# Mutating a minibinder against a ribosomal subunit interface protein

The target is a ribosomal subunit interface protein from Bacteria division TA06, or possibly one domain of it.

Target sequence: MKINITARHFDLTSALKEYIEETLTKLERFSNHLIEAHVILEKEGYRHIAEMVLHVNRSTLMAKEESDDMYMAADRAAEKLEKQIKRYEERLKDERHRAGSRNKETQGRR

The binding site is mostly helical. One stretch of the target presents S14, A15, E18, Y19, E22, T23 and K26, and another presents Y71, M72 and D75. The loop residues T13, D68 and D69 complete a surface that mixes two aromatic rings with many acidic side chains.

The starting binder, 85 residues long: SEAEELADRFAEEAKTPEDLERFAEEMRELVARRKEFSREFRRHVYVFYRLFKRKASEMGEDKEKLERIAEEMGEELEEVLREMQ

This is the structural model for those sequences.
């Protein structure tokens, strides 16, 4: 998966960059369909905002979280993406099973 | 803060097994000097610990040694890390 990180109005540190990259790379445990993630980090006073847009095969998943700690904001956004990835994979699995069941039903009637 | 600066230096500068060992000692000494741990301090010790484990897993010949160091660090820093894990 390709990961692009943009920091607005602050300098992206090496620790934060590597932390986010590791966190997002771990999401590949749940799906082989992850293509690209765009991360936008914003700092507005004490507000830290992490927005993550994740492109998968046929859909786009998004999470936006806010905290007084940028690492926490990123963690929360990634947790929301994880839940969405799992739902996406469950839908793909259901679609394959429905297609397979329809084919088996037709064949079995013979 | 000192923990934030150390984590950033580690991320940017640590490339060899010897670097990892040196930074692990620096973090242990930093924690040992503290009597109290703020949430921010705990956060950056946790960040360092996660990056250390990742970098250790990527080392070739020294991987097992460095992973043992990471395990020992987790045990020694258990109080600091508990709330972050």
């Amino acid at each position: 998966m390709k990961i692009n990180i943009t920091a607005r109005h602050f300098d992206l540190t090496s620790a934060l960059k590597e932390y986010i990259e590791e966190t997002l790379t771990k999401l590949e445990r749940f799906s082989n369909h992850l293509i690209e993630a765009h991360v936008i980090l914003e700092k507005e006073g004490y507000r830290h905002i992490a927005e993550m847009v994740l492109h998968v095969n046929r859909s786009t998943l998004m999470a936006k979280e806010e905290s007084d700690d940028m690492y926490m904001a990123a963690d929360r956004a990634a947790e929301k993406l994880e839940k969405q990835i799992k739902r996406y994979e469950e839908r793909l699995k259901d679609e394959r099973h429905r297609a397979g069941s329809r084919n088996k039903e037709t064949q079995g009637r013979r | 803060s000192e923990a934030e600066e150390l984590a950033d230096r580690f991320a940017e500068e640590a490339k060899t097994p010897e670097d990892l060992e040196r930074f692990a000692e620096e973090m242990r000494e930093l924690v040992a000097r503290r009597k109290e741990f703020s949430r921010e301090f705990r956060r950056h010790v946790y960040v360092f610990y996660r990056l250390f484990k990742r970098k250790a897993s990527e080392m070739g010949e020294d991987k097992e040694k460095l992973e043992r160091i990471a395990e020992e660090m987790g045990e020694e820093l258990e109080e600091v890390l508990r709330e972050m894990q």

The binder meets the site mainly through helix 3, where Y46, V47 and L51 make packing contacts and R43, R50, R54 and K55 form salt bridges. From helix 1, the binder's D8 and A11 reach the target around T13, S14 and A15.

All structures and binding effects described here are computed, and none has been measured. Each mutant carries one mutation in the binder and is compared with the reference, the best design up to that point. The starting binder is the first reference.

## K55→S

K55→S ranks far lower than the reference. In helix 3, K55 forms a salt bridge with the target's E18. Serine is neutral and much shorter, so it cannot replace that pairing, and the mutant has no reliably predicted binding mode. The likely lesson is that this position needs both reach and positive charge. Lysine stays.

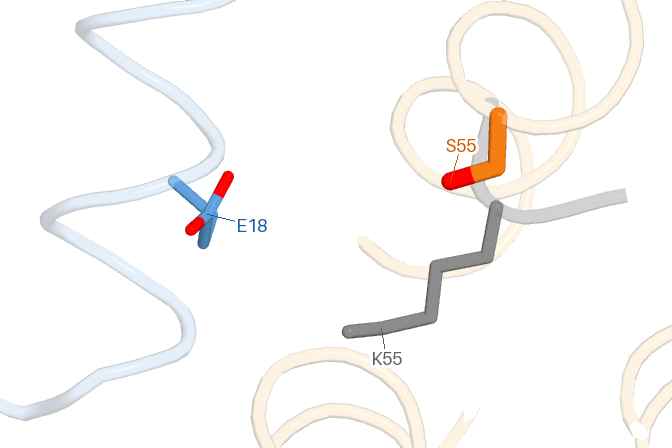
K55→S beside the target's E18, with the old side chain in gray, the new one in orange and target residues in blue. Dashes in these pictures mark polar contacts in a single prediction; the discussion ignores those that don't recur across predictions.

## R50→N

With R50→N, the design scores far below the reference. R50, also in helix 3, lies against the target's Y19, hydrogen-bonds to Y19 and T23, and forms a salt bridge with E22, although it sits near the like charge of K26. Asparagine can make hydrogen bonds too, but is probably too short to span these partners. The mutant's placement on the target is uncertain, and arginine is kept.

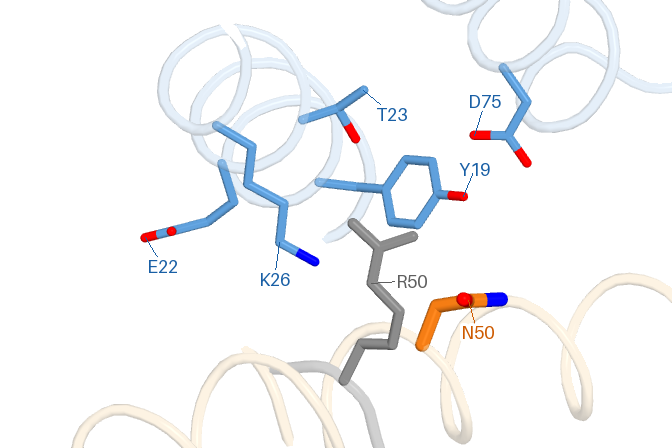
R50→N with the target's Y19, E22, T23, K26 and D75.

## A11→M

The A11→M mutant ranks much lower. A11 in helix 1 rests against the target's S14 and A15, and with methionine there, no dependable complex is predicted. Contact between such small residues suggests a close approach of the two backbones, which a long side chain could obstruct. The reference retains alanine.

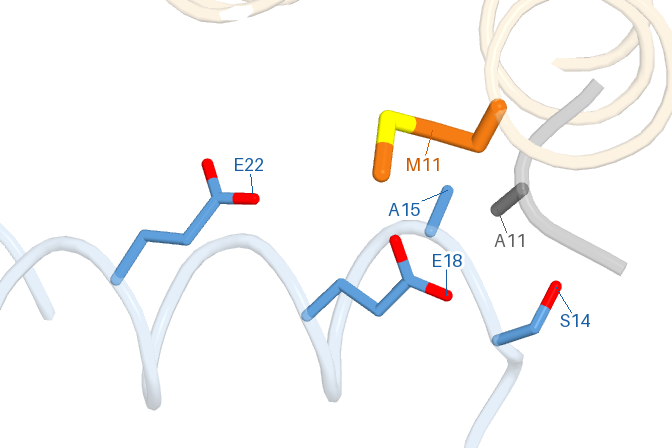
A11→M with the target's S14, A15, E18 and E22.

## R39→E

R39→E falls far below the reference. R39, in helix 3, only grazes the target's D68 and M72, so the loss of its contacts hardly explains the drop. The mutant cannot be placed with confidence, but one plausible cause is repulsion, since glutamate brings negative charge toward the target's acidic D68 and D69. The mutation is discarded.

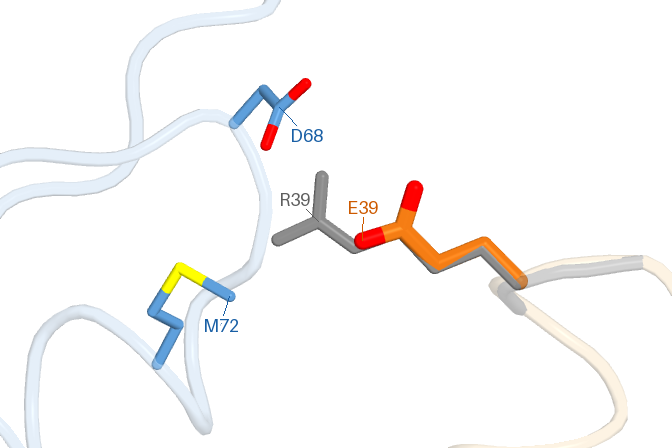
R39→E, laid onto the reference's pose, with the target's D68 and M72.

## V47→Y

Replacing V47 with tyrosine ranks the design far lower. This helix 3 valine nestles against the target's Y19 and Y71, giving both rings a compact nonpolar partner. Tyrosine is much larger and adds a polar hydroxyl, and either feature might disturb the fit. The prediction settles on no trustworthy arrangement, so valine remains.

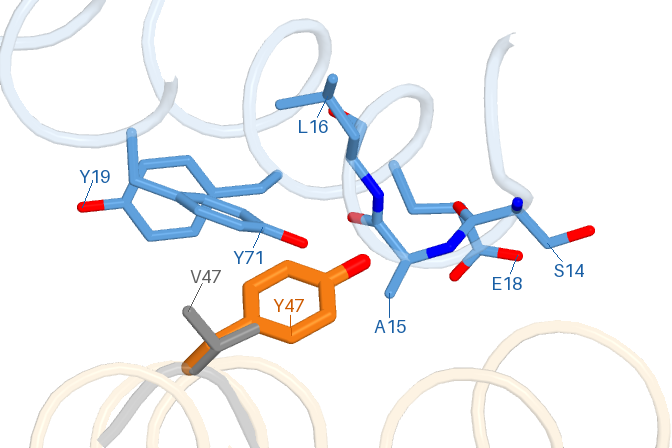
V47→Y, laid onto the reference's pose, with the target's S14, A15, L16, E18, Y19 and Y71.

## V47→F

V47→F also scores far below the reference, again without a credible binding mode. Phenylalanine is tyrosine without the hydroxyl, so the pair of mutants points to ring bulk as the shared problem. The space that valine fills beside the target's Y19 and Y71 appears too tight for an aromatic side chain. V47 is carried forward.

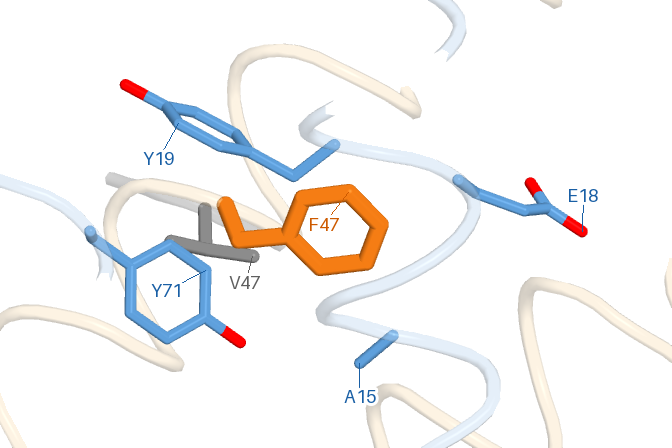
V47→F with the target's A15, E18, Y19 and Y71.

## R50→E

The charge reversal R50→E ranks lower than the reference. Glutamate forms a salt bridge with the target's K26, but now faces a like charge in E22, and arginine's contacts with Y19 and T23 are gone. Elsewhere, the binder's R54 gains a salt bridge with E22. Exchanging one charge partner for another apparently does not repay the lost packing and hydrogen bonds, and the reference is unchanged.

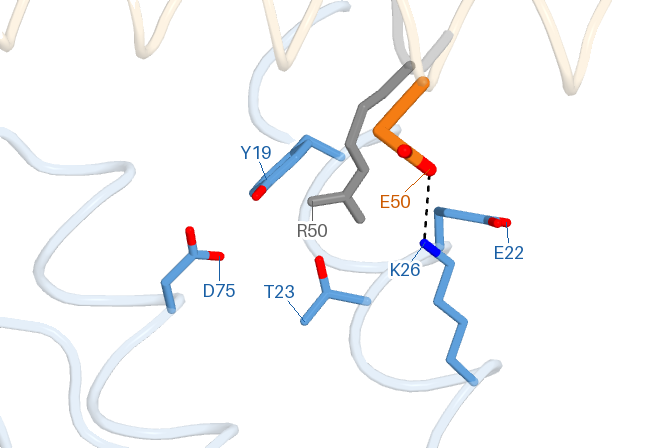
R50→E with the target's Y19, E22, T23, K26 and D75.

## R50→H

R50→H scores well below the reference, a large drop. Histidine offers a ring and hydrogen-bonding atoms, but it is shorter than arginine and usually neutral. It may be unable to cover the target's Y19 while reaching T23, although the modelled complex is too uncertain to show this. Arginine stays.

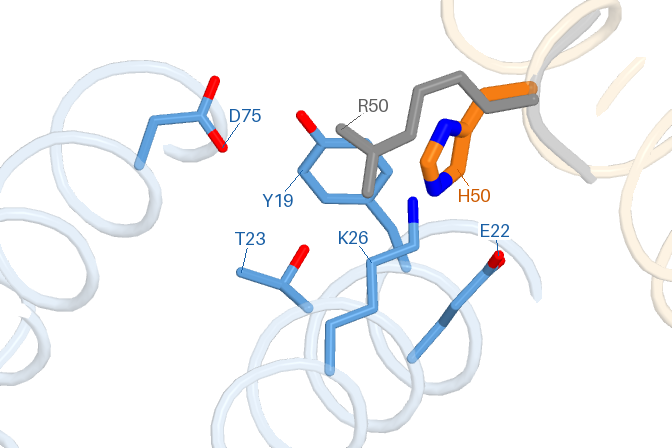
R50→H with the target's Y19, E22, T23, K26 and D75.

## Y46→W

Enlarging Y46 to tryptophan gives a mutant that ranks lower. The helix 3 tyrosine packs against the target's Y19, whereas tryptophan only brushes it. A new salt bridge between the binder's R39 and the target's D68 is not enough to compensate. The larger ring seems to sit less well here, a reminder that more surface need not mean more contact. Y46 is retained.

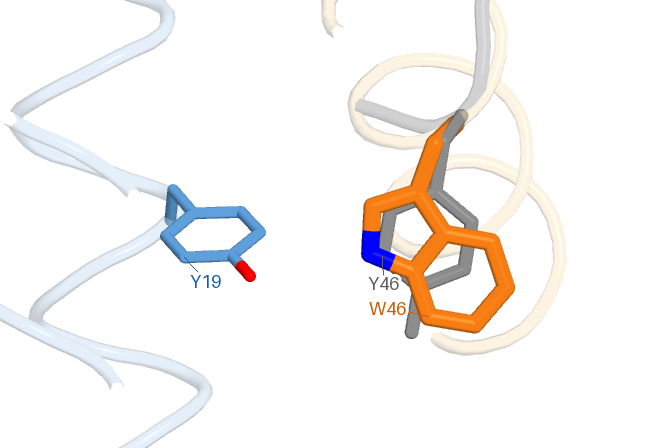
Y46→W beside the target's Y19.

## R50→K

R50→K ranks far lower, and its position on the target is poorly defined. Lysine preserves the positive charge, so charge alone cannot account for arginine's contribution. What it lacks is the flat guanidinium group, which can lie against a ring and donate hydrogen bonds in several directions. That shape probably matters beside the target's Y19 and T23. The mutation is dropped.

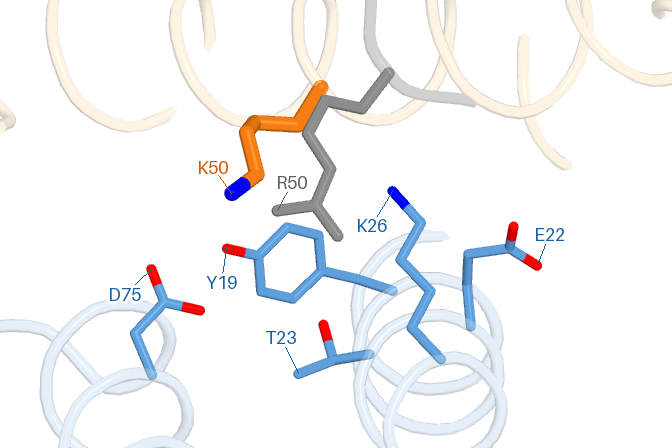
R50→K with the target's Y19, E22, T23, K26 and D75.

## R39→Y

R39→Y scores about level with the reference. Arginine's faint contact with the target's D68 and M72 becomes an equally faint one with D69 and M72. Read alongside R39→E, this suggests that the position can do without a positive charge but tolerates a negative one poorly. With nothing gained, R39 stays.

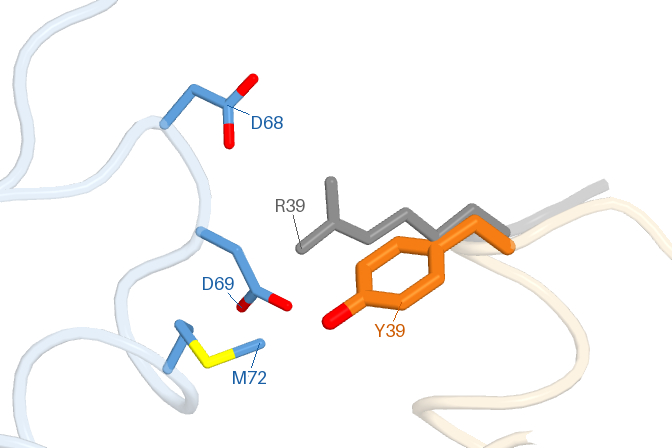
R39→Y with the target's D68, D69 and M72.

## R50→Y

R50→Y ranks higher and becomes the reference. Tyrosine packs against the target's Y19 and E22 and hydrogen-bonds to both the side chain and the backbone of T23. It gives up arginine's salt bridge with E22 and hydrogen bond to Y19, but also removes the positive charge near K26. The design improves even though the binder's R43 loses its salt bridge with the target's D75.

The variants at position 50 suggest a common explanation. Arginine and tyrosine both have a broad, flat group and enough length to hydrogen-bond with T23. Asparagine, glutamate and histidine are shorter, and lysine has the length without the flat surface.

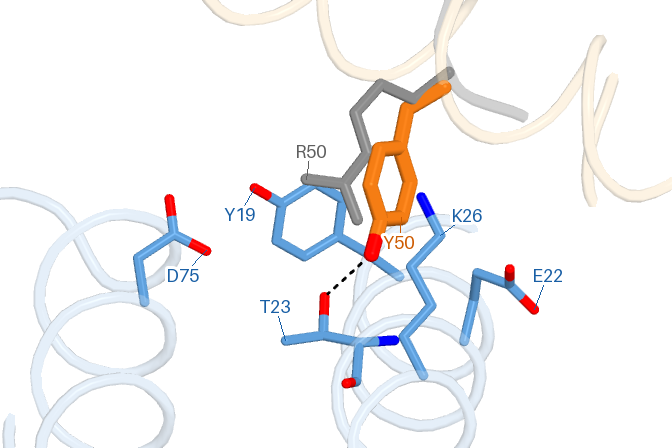
R50→Y with the target's Y19, E22, T23, K26 and D75.

## E58→K

The E58→K mutant scores above the Y50 reference. E58 in helix 3 has no consistent contact with the target, while lysine forms a salt bridge with the target's E22. The binder's R54 also changes partners, losing its salt bridge with E18 and gaining contact with K26. The benefit plausibly comes from replacing a negative charge with a positive one near an acidic surface. The new reference carries Y50 and K58.

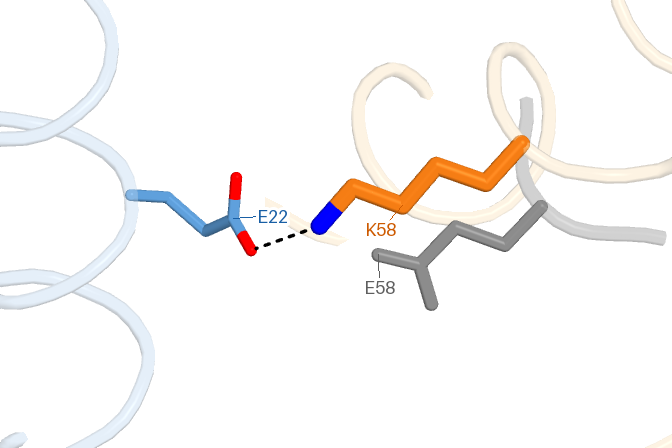
E58→K beside the target's E22.

## L51→R

L51→R ranks far lower than this reference. L51 in helix 3 leans on the target's E18, so arginine might seem a natural partner, yet the mutant yields no convincing complex. Leucine probably uses the nonpolar stem of the glutamate, in a spot too confined for a long, charged side chain. A nearby acid does not always call for a base. Leucine is kept.

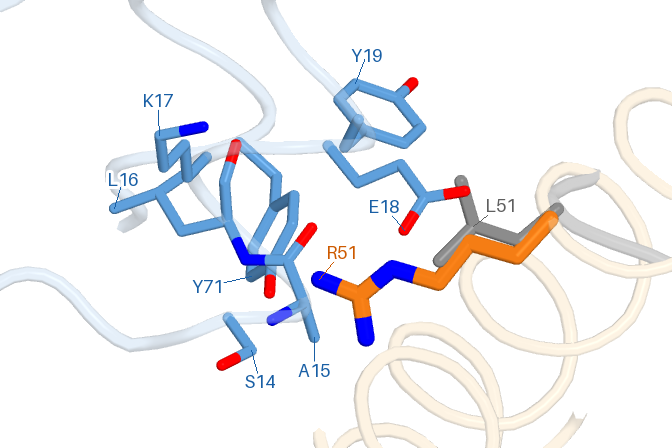
L51→R, laid onto the reference's pose, with the target's S14, A15, L16, K17, E18, Y19 and Y71.

## E12→K

E12→K leaves the ranking essentially unchanged. At this helix 1 position, glutamate and lysine alike make only glancing contact with the target's S14. The same charge reversal that helped at position 58 finds no salt bridge here, which suggests that added positive charge needs a partner within reach. E12 remains in the reference.

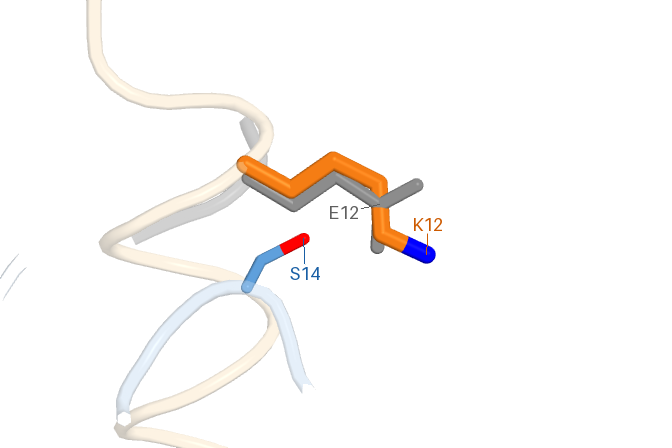
E12→K beside the target's S14.

## R54→A

Trimming R54 to alanine scores above the reference. The helix 3 arginine touches the target's E22 and K26 and forms a salt bridge with E22, whereas alanine keeps only the packing against E22. Losing a salt bridge would not normally help, so the contacts explain this result only in part. Possibly K58 already satisfies E22, and removing arginine relieves crowding or repulsion near K26. A54 joins Y50 and K58 in the reference.

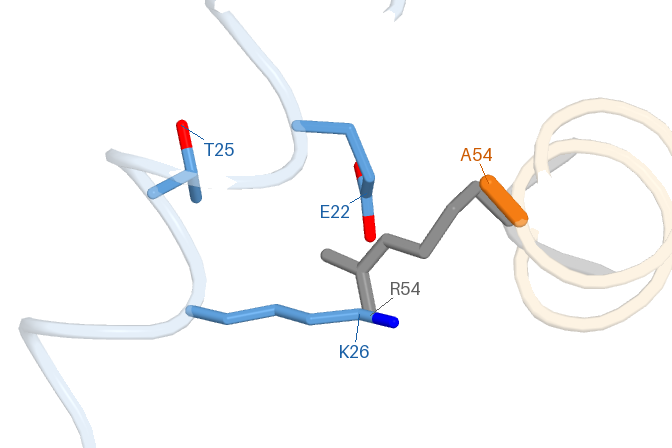
R54→A with the target's E22, T25 and K26.

## A7→G

With A7→G, the design ranks about the same. A7 in helix 1 is barely in contact with the target's A15, and the same is true of glycine. The methyl group seems to contribute little to the interface. The reference keeps alanine.

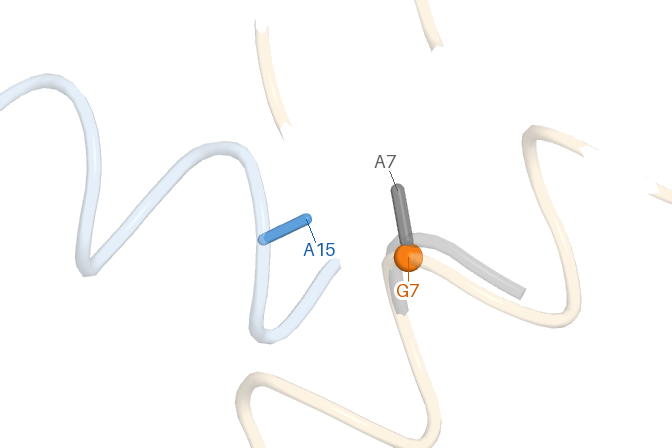
A7→G beside the target's A15.

## R43→M

R43→M scores below the reference. R43 in helix 3 lies along the target's D69 and Y71 and forms a salt bridge with D69. Methionine preserves both packing contacts but has no charge, so the missing salt bridge is the likeliest cause of the decline. Arginine is retained.

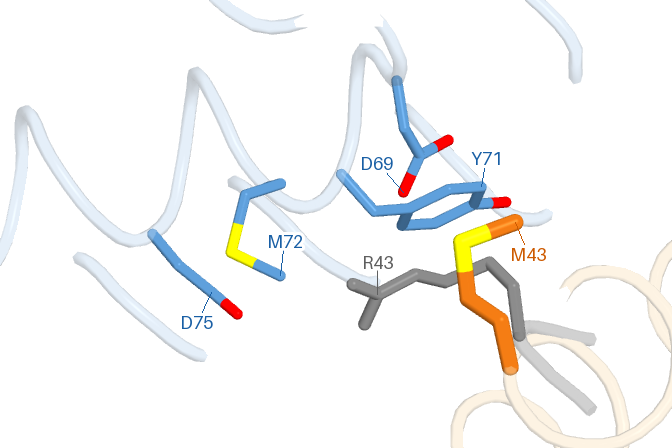
R43→M with the target's D69, Y71, M72 and D75.

## The final design

The best design combines R50→Y, E58→K and R54→A. It ranks far higher than the starting binder, and its interface is predicted with confidence.

Final sequence: SEAEELADRFAEEAKTPEDLERFAEEMRELVARRKEFSREFRRHVYVFYYLFKAKASKMGEDKEKLERIAEEMGEELEEVLREMQ

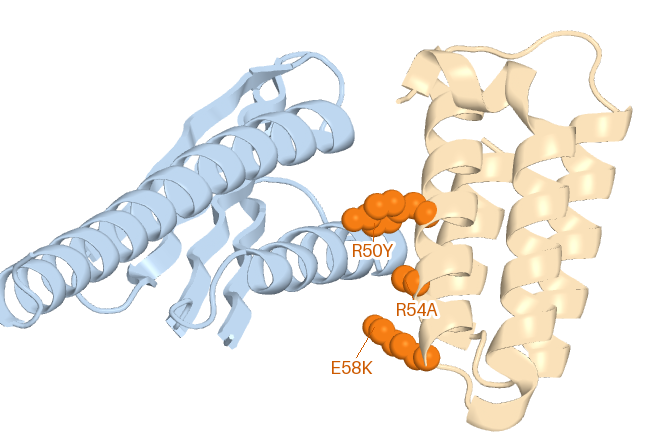
The final complex, with the target in pale blue, the binder in pale orange and the side chains that differ from the start as orange spheres.

## What the target wants from a binder

The predictions favor a closely fitted patch around the target's Y19 and Y71, supplied by the binder's helix 3. Position 46 prefers tyrosine to tryptophan, position 47 suits a compact nonpolar residue such as valine, and L51 covers the target's A15 and E18. Position 50 does best with tyrosine, which is long and flat enough to pack against Y19 and E22 while hydrogen-bonding to T23.

Around this patch, the predictions favor positive charges with specific acidic partners. The binder's R43 pairs with the target's D69, K55 with E18, and K58 with E22. R39 also pairs with D68 in the final model, although tyrosine did about as well there in the starting design. With Y50 and K58 present, position 54 is better as alanine than as arginine.

On helix 1, the modelled interface has a small residue, A11, against the target's S14 and A15, while D8 hydrogen-bonds to their backbone. Positions 7 and 12 appear peripheral. The changes to avoid, by these predictions, are extra bulk at 11, 46 or 47, an acid at 39, arginine at 51, short polar residues or lysine at 50, and loss of the positive charge at 43 or 55.